The target is a response regulatory domain-containing protein from Marinovum; the sequence used here may be just one domain of it. The site is a mostly helical surface that mixes hydrophobic side chains with charged and polar ones, and the binder is a 117-residue nanobody.

Target sequence: MKDSVEPSGLAHQDAAPVILVLERDPLIAEDIIGSLGAVCDCRVVHASQLEEFLAKLVEEAHVLAAFLEMRLSKVVESGLDQTLAQKGAGIVLTVGEDDQKQAQEKGWGMLVRPFSDQMIGEALRSVVRPEAGQVSIP

Starting nanobody: DVQLVESGGGVVQPGGSLRLSCVASGYTSSLFDMGWYRQAPGKEREKVAHIFLKIFAFYADSAKGRFTISRDESKNTVYLQMNSLRPEDTAAYYCRATDARTKESYWGQGTLVTVSS

Residues are numbered sequentially along each chain, not by an antibody scheme. Every structure and outcome here was computed, and none was measured in a lab. Each trial was built on the best design so far and compared with it, and mutations were carried forward only when they improved on it.

## Trial 1: Phe32→Ser

Carrying Phe32→Ser, the complex was predicted to be far less stable than with the starting nanobody. Phe32, in the binder's CDR1 loop, had rested against the target's Leu54, Leu57, Val58 and Thr83. With serine, no reliable binding arrangement emerged, probably because a small polar side chain left this hydrophobic patch uncovered.

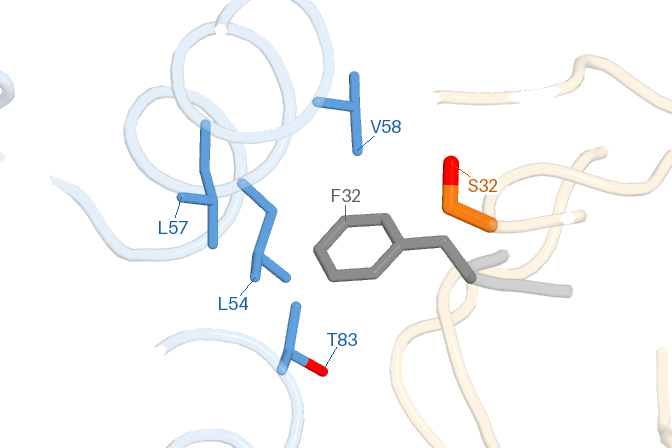
Phe32→Ser beside target Leu54, Leu57, Val58 and Thr83, with the old side chain gray, the new one orange and target residues blue. Here and below, any dashes link polar atoms that lie close in one sampled model; only those that persist from model to model count as bonds in the text.

## Trial 2: Asp99→Ile, Ala100→Trp and Lys103→Tyr

Following Asp99→Ile, Ala100→Trp and Lys103→Tyr in CDR3, the nanobody was expected to bind much less tightly. Asp99 and Ala100 had only grazed the target near Val58, while Lys103 had touched target Glu59 and Glu60 and hydrogen-bonded to the Glu59 backbone. The variant could not be placed with confidence. Added bulk may have crowded this edge, though no single mutation can be blamed.

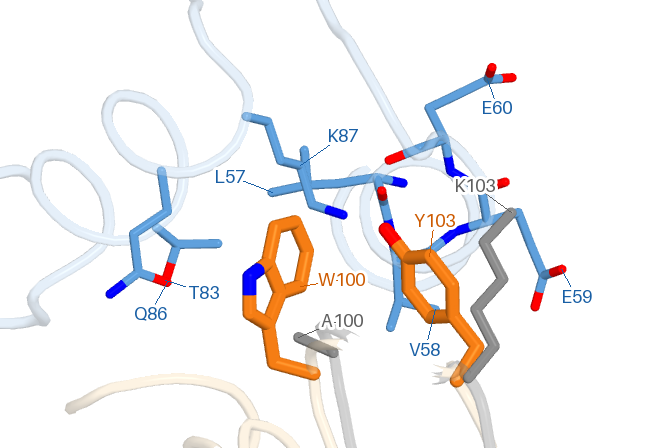
Ala100→Trp and Lys103→Tyr, overlaid on the earlier pose near target Val58, Glu59, Glu60 and Lys87.

## Trial 3: Phe56→Lys

Predicted binding after Phe56→Lys was far weaker. This CDR2 ring had nestled among the target's Leu50, Leu54, Met70, Lys74 and Ser78, and without it the binder's position became uncertain. A flexible, charged side chain is probably a poor substitute in such greasy surroundings.

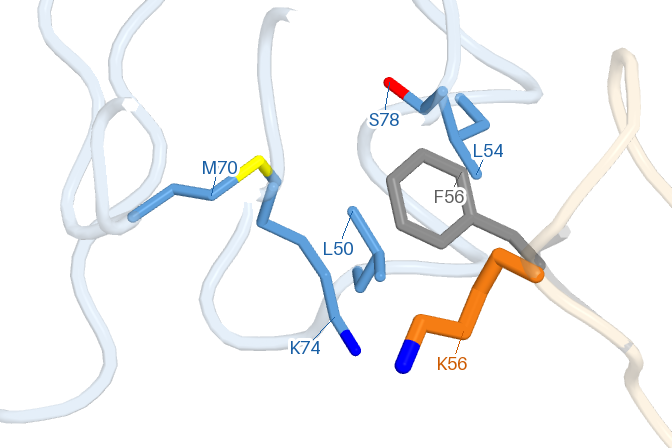
Phe56→Lys, overlaid on the earlier pose among target Leu50, Leu54, Met70, Lys74 and Ser78.

## Trial 4: Phe56→Glu and Phe58→Lys

Next came Phe56→Glu with Phe58→Lys, and the prediction was sharply reduced binding. Phe58, also in CDR2, had lain against target Leu50, Glu51 and Leu54. The new charges might have paired with the target's Lys74 and Glu51, but no dependable complex formed in the model. Losing both rings from the leucine surface likely outweighed any attraction.

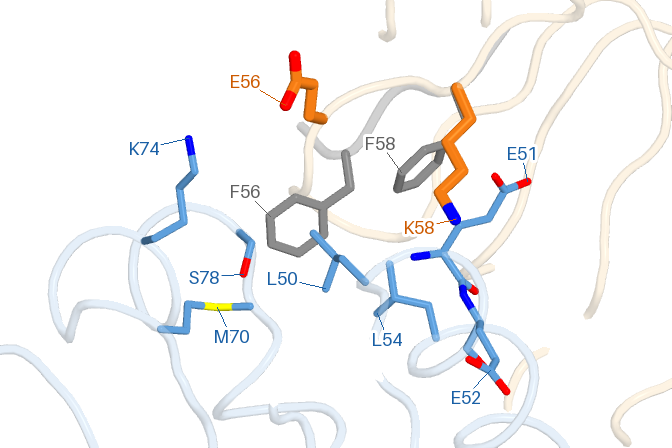
Phe56→Glu and Phe58→Lys, overlaid on the earlier pose near target Leu50, Glu51, Leu54 and Lys74.

## Trial 5: Phe32→Trp and Leu53→Met

Phe32→Trp and Leu53→Met, applied together, yielded a much looser predicted binder with no well-defined placement. Leu53, in CDR2, had touched the target's Ser78 and Leu80. Both positions stayed hydrophobic, so shape may have been the problem, perhaps tryptophan's larger ring against target Leu54 and Leu57.

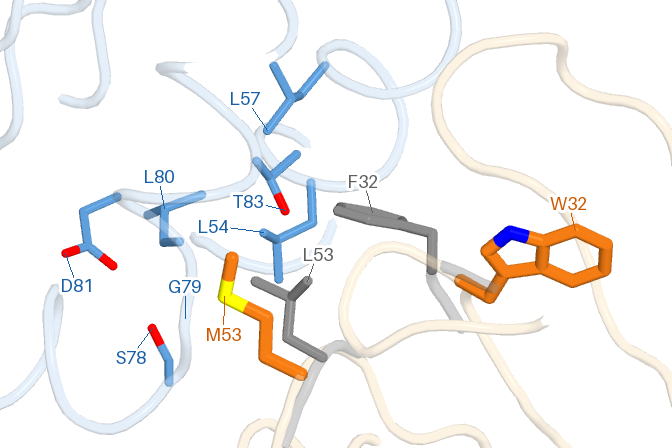
Phe32→Trp and Leu53→Met, overlaid on the earlier pose near target Leu54, Leu57, Ser78 and Leu80.

## Trial 6: Lys54→Tyr

With Lys54→Tyr, the modelled complex appeared far less stable, and its geometry was unresolved. The binder's Lys54 had leaned on target Ser78 and formed a backbone-to-backbone hydrogen bond with it. Tyrosine could in principle make that same bond, so the contacts do not readily explain the result.

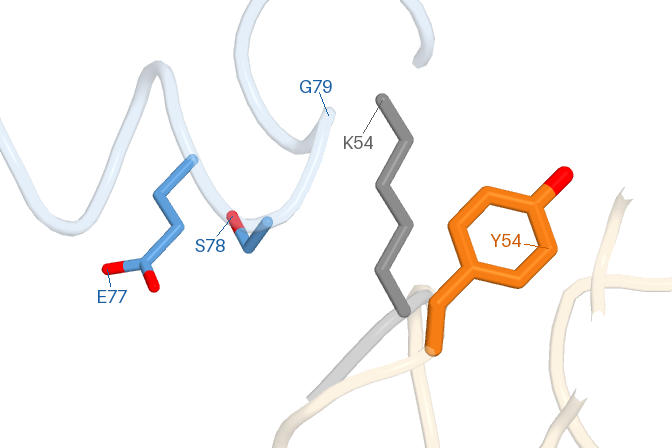
Lys54→Tyr, overlaid on the earlier pose beside target Glu77, Ser78 and Gly79.

## Trial 7: Ile55→Gln and Phe56→Asn

After Ile55→Gln and Phe56→Asn, the nanobody was expected to hold the target much less tightly. Ile55, in CDR2, had sat against the target's Lys74, Glu77 and Ser78. The variant found no convincing fit, plausibly because polar amides could not replace the hydrophobic packing of Ile55 and its neighboring ring.

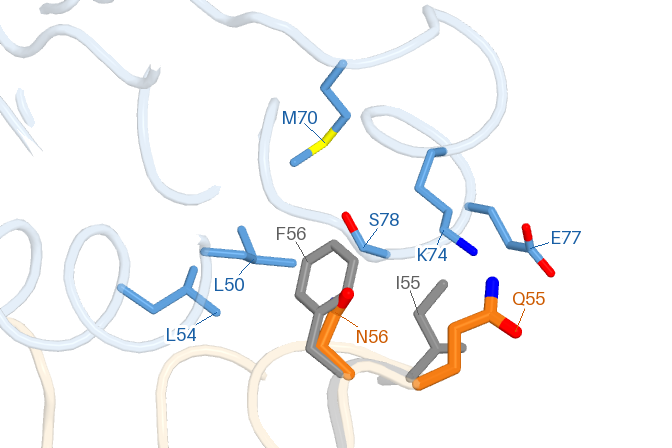
Ile55→Gln and Phe56→Asn, overlaid on the earlier pose near target Leu54, Met70, Lys74 and Glu77.

## Trial 8: Phe32→Ile

Computed binding after Phe32→Ile was stronger, making this the best design so far. Of the ring's former partners on the target, isoleucine kept only Val58, and the binder's Leu53 also lost touch with target Ser78. These thinner contacts do not explain the gain, although isoleucine, unlike serine, preserved the position's hydrophobic character.

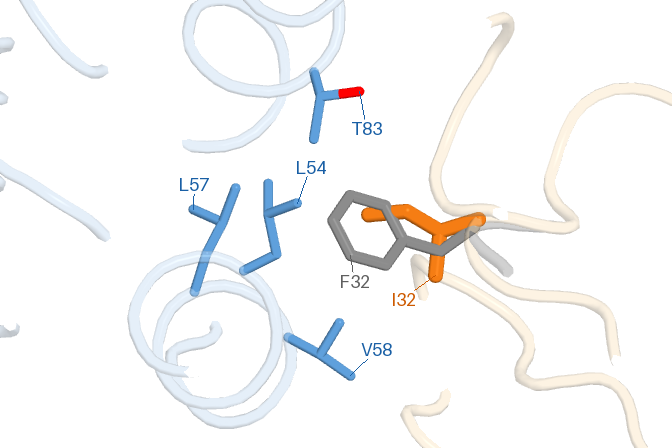
Phe32→Ile beside target Leu54, Leu57, Val58 and Thr83.

## Trial 9: Leu53→Asn

For Leu53→Asn, the prediction was reduced binding. Asparagine gave up target Leu80 and hydrogen-bonded to the backbone of target Ser78. The binder's Phe52 picked up Leu80, and its Ala100 gained a backbone hydrogen bond to target Lys87. However, binder Lys54 lost its hold on Ser78, backbone bond included, and Ile55 left target Lys74. The new bonds apparently did not repay the disturbance to CDR2.

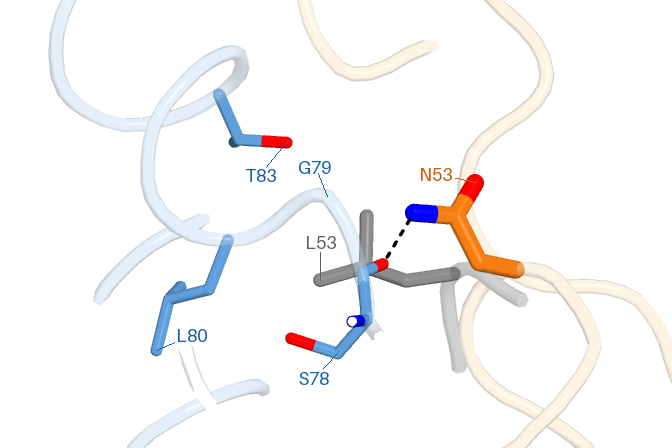
Leu53→Asn beside target Ser78, Gly79, Leu80 and Thr83.

## Trial 10: Leu53→Ile, Lys54→Tyr and Phe56→Asn

Leu53→Ile, Lys54→Tyr and Phe56→Asn together gave a far looser predicted binder, with no trustworthy orientation. They altered the residues facing target Leu80, Ser78 and the hollow by Met70. Tyr54 alone had already been very costly, as had every variant lacking Phe56, so this said little about Ile53.

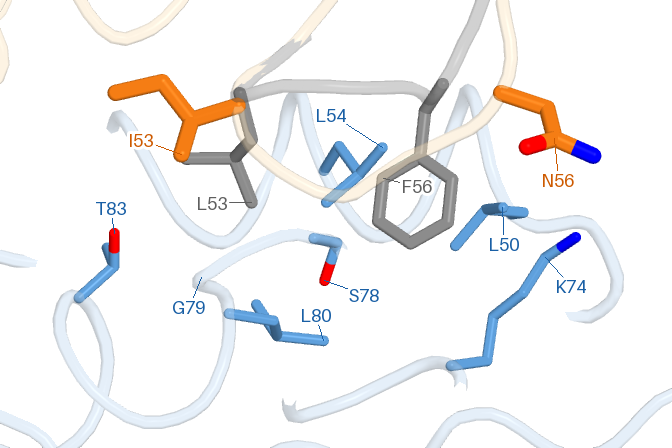
Leu53→Ile and Phe56→Asn, overlaid on the earlier pose near target Leu50, Leu54, Ser78 and Leu80.

## Trial 11: Leu31→Phe and Lys103→Ala

Carrying Leu31→Phe and Lys103→Ala, the complex was predicted to be more stable, and both mutations were kept. Position 31, in CDR1, made no consistent target contact before or after. Ala103 still touched target Val58 but gave up lysine's contact and hydrogen bond with Glu59. That bond was evidently dispensable, but the contacts reveal neither why the pair helped nor which mutation mattered.

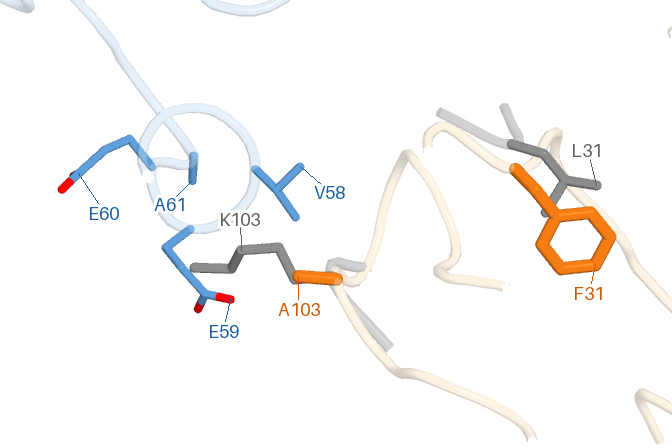
Leu31→Phe and Lys103→Ala, shown with target Val58, Glu59, Glu60 and Ala61.

## Trial 12: His50→Arg and Ile55→Tyr

Following His50→Arg and Ile55→Tyr, the nanobody was expected to bind much less tightly. His50, in CDR2, had touched and hydrogen-bonded to target Glu51. Arginine, despite its complementary charge, lost Glu51 and merely brushed target Ala55. Tyr55 kept isoleucine's contacts with target Glu77 and Ser78, so suspicion falls on position 50, though neither mutation was tried alone.

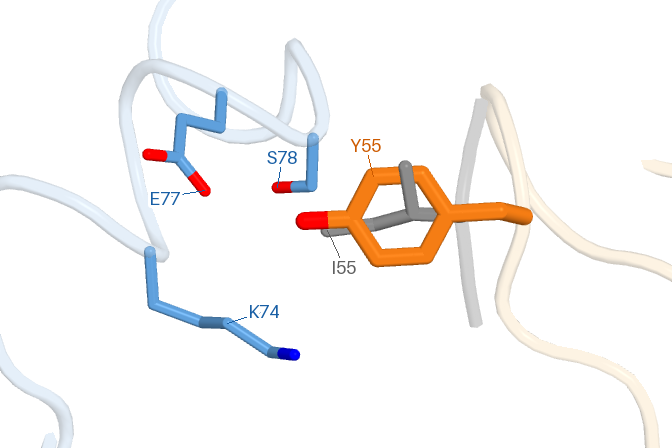
Ile55→Tyr beside target Lys74, Glu77 and Ser78.

## Trial 13: Ile55→Val

Modelled binding after Ile55→Val was weaker. One carbon smaller, valine still met target Ser78 but no longer reached Glu77, and the binder's Lys54 lost its backbone bond to Ser78. Isoleucine's extra reach may help seat this stretch of CDR2.

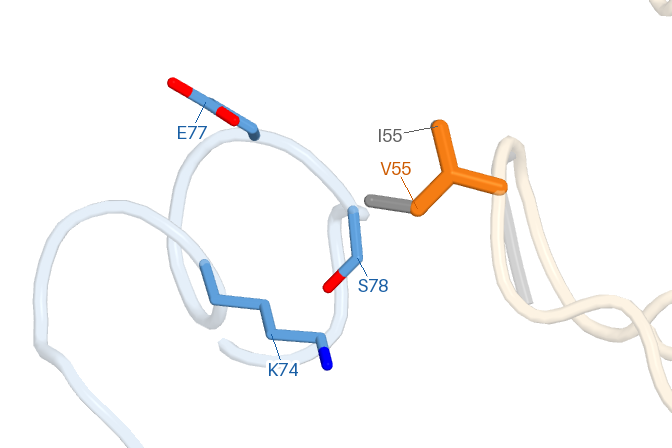
Ile55→Val beside target Lys74, Glu77 and Ser78.

## Trial 14: Leu53→Tyr and Thr98→Asn

Leu53→Tyr was tried with Thr98→Asn, and the predicted effect was a large drop in binding. Leu53 had rested on target Leu80, while Thr98, in CDR3, had only skimmed target Val58. The model settled on no clear arrangement. Tyrosine may have been too bulky beside Leu80, though Asn98 could also have contributed.

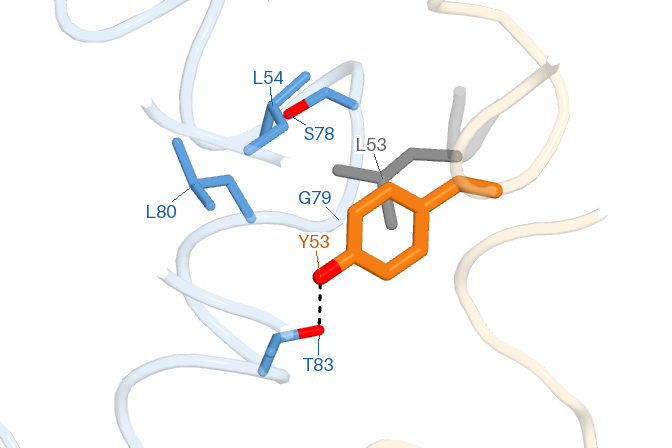
Leu53→Tyr beside target Leu54, Ser78, Leu80 and Thr83.

## Trial 15: Ile32→Phe, Phe52→Ile and Thr98→Val

Ile32→Phe, Phe52→Ile and Thr98→Val, applied together, yielded a tighter predicted binder and a new best design so far. The restored Phe32 extended from target Val58 to Leu54 and Leu57. In CDR2, position 52 kept target Leu54 but released Ala55 and Val58, while Val98 remained at the fringe of Val58. Positions 32 and 52 share one patch, which may suit a ring paired with an isoleucine better than two rings. That would also fit trial 8, though these mutations were not separated.

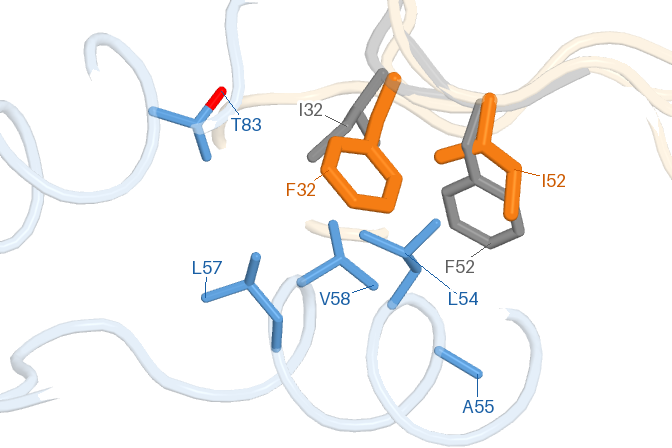
Ile32→Phe and Phe52→Ile beside target Leu54, Ala55, Leu57 and Val58.

## Trial 16: His50→Tyr and Phe58→Leu

With His50→Tyr and Phe58→Leu, the computed complex appeared far less stable and had no reliable geometry. Both original residues had touched target Glu51, with His50 supplying a hydrogen bond and Phe58 also covering Leu50 and Leu54. Tyrosine's longer reach or leucine's smaller surface could each have spoiled that fit.

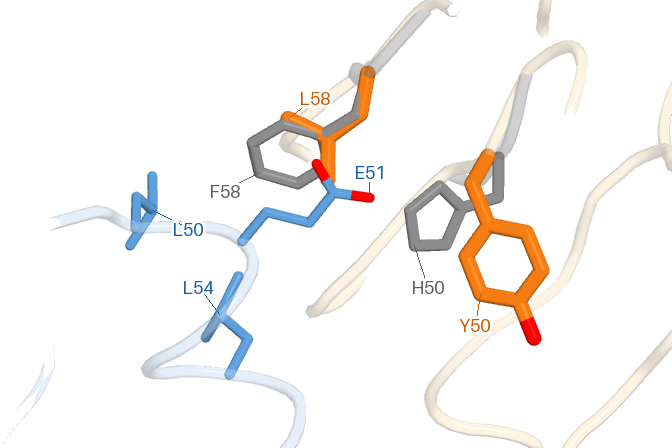
His50→Tyr and Phe58→Leu, overlaid on the earlier pose near target Leu50, Glu51 and Leu54.

## Trial 17: Phe32→Tyr, Ile52→Tyr and Leu53→Thr

After Phe32→Tyr, Ile52→Tyr and Leu53→Thr, the nanobody was expected to bind far less tightly, and its placement was doubtful. The original side chains had covered the target's Leu54, Leu57, Val58 and Leu80. Each replacement brought a hydroxyl to this hydrophobic surface, and two rings again shared one patch. Either may have hurt.

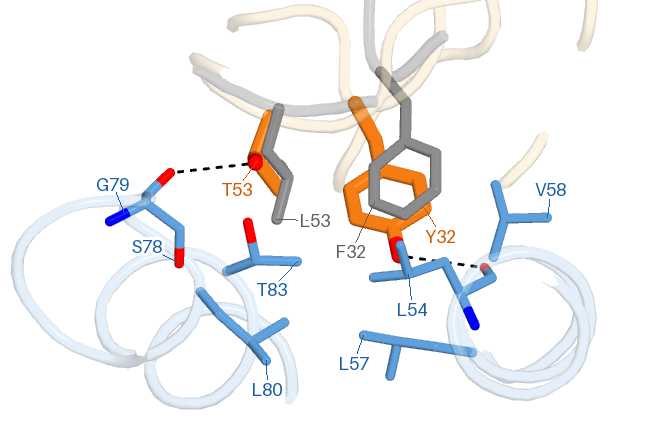
Phe32→Tyr and Leu53→Thr beside target Leu54, Leu57, Val58 and Leu80.

## What this target wants

The best design overall came from trial 15, with a confidently modelled interface and far better predicted binding than the start. Its net mutations were Leu31→Phe, Phe52→Ile, Thr98→Val and Lys103→Ala.

Final nanobody: DVQLVESGGGVVQPGGSLRLSCVASGYTSSFFDMGWYRQAPGKEREKVAHIILKIFAFYADSAKGRFTISRDESKNTVYLQMNSLRPEDTAAYYCRAVDARTAESYWGQGTLVTVSS

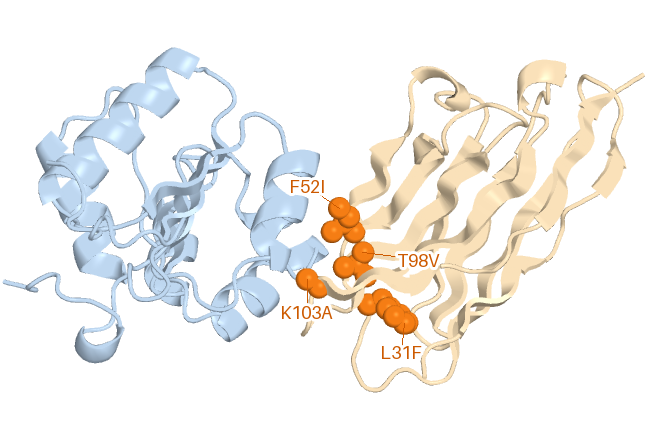
The final complex, with the target pale blue, the binder pale orange and side chains that differ from the start as orange spheres.

The predictions favor a fitted hydrophobic surface around the target's Leu54, supplied mostly by CDR2. On the binder, that means phenylalanines at 56 and 58, and one phenylalanine and one isoleucine across 32 and 52, with the best result coming from Phe32 and Ile52. They also favor Leu53 against target Leu80 and Ile55 reaching target Glu77.

The polar contacts to preserve are the binder's His50 hydrogen bond and framework Lys47 salt bridge to target Glu51, and its Lys54 backbone bond to target Ser78, although Lys47 was never varied. CDR3 contributed little contact, and alanine sufficed at 103.

The predictions argue against charged or polar replacements for the hydrophobic residues, a shorter side chain at 55, tyrosine at 54 and extra bulk in CDR3. Much of that evidence came from combined mutations, so it is firmest where a position was changed alone.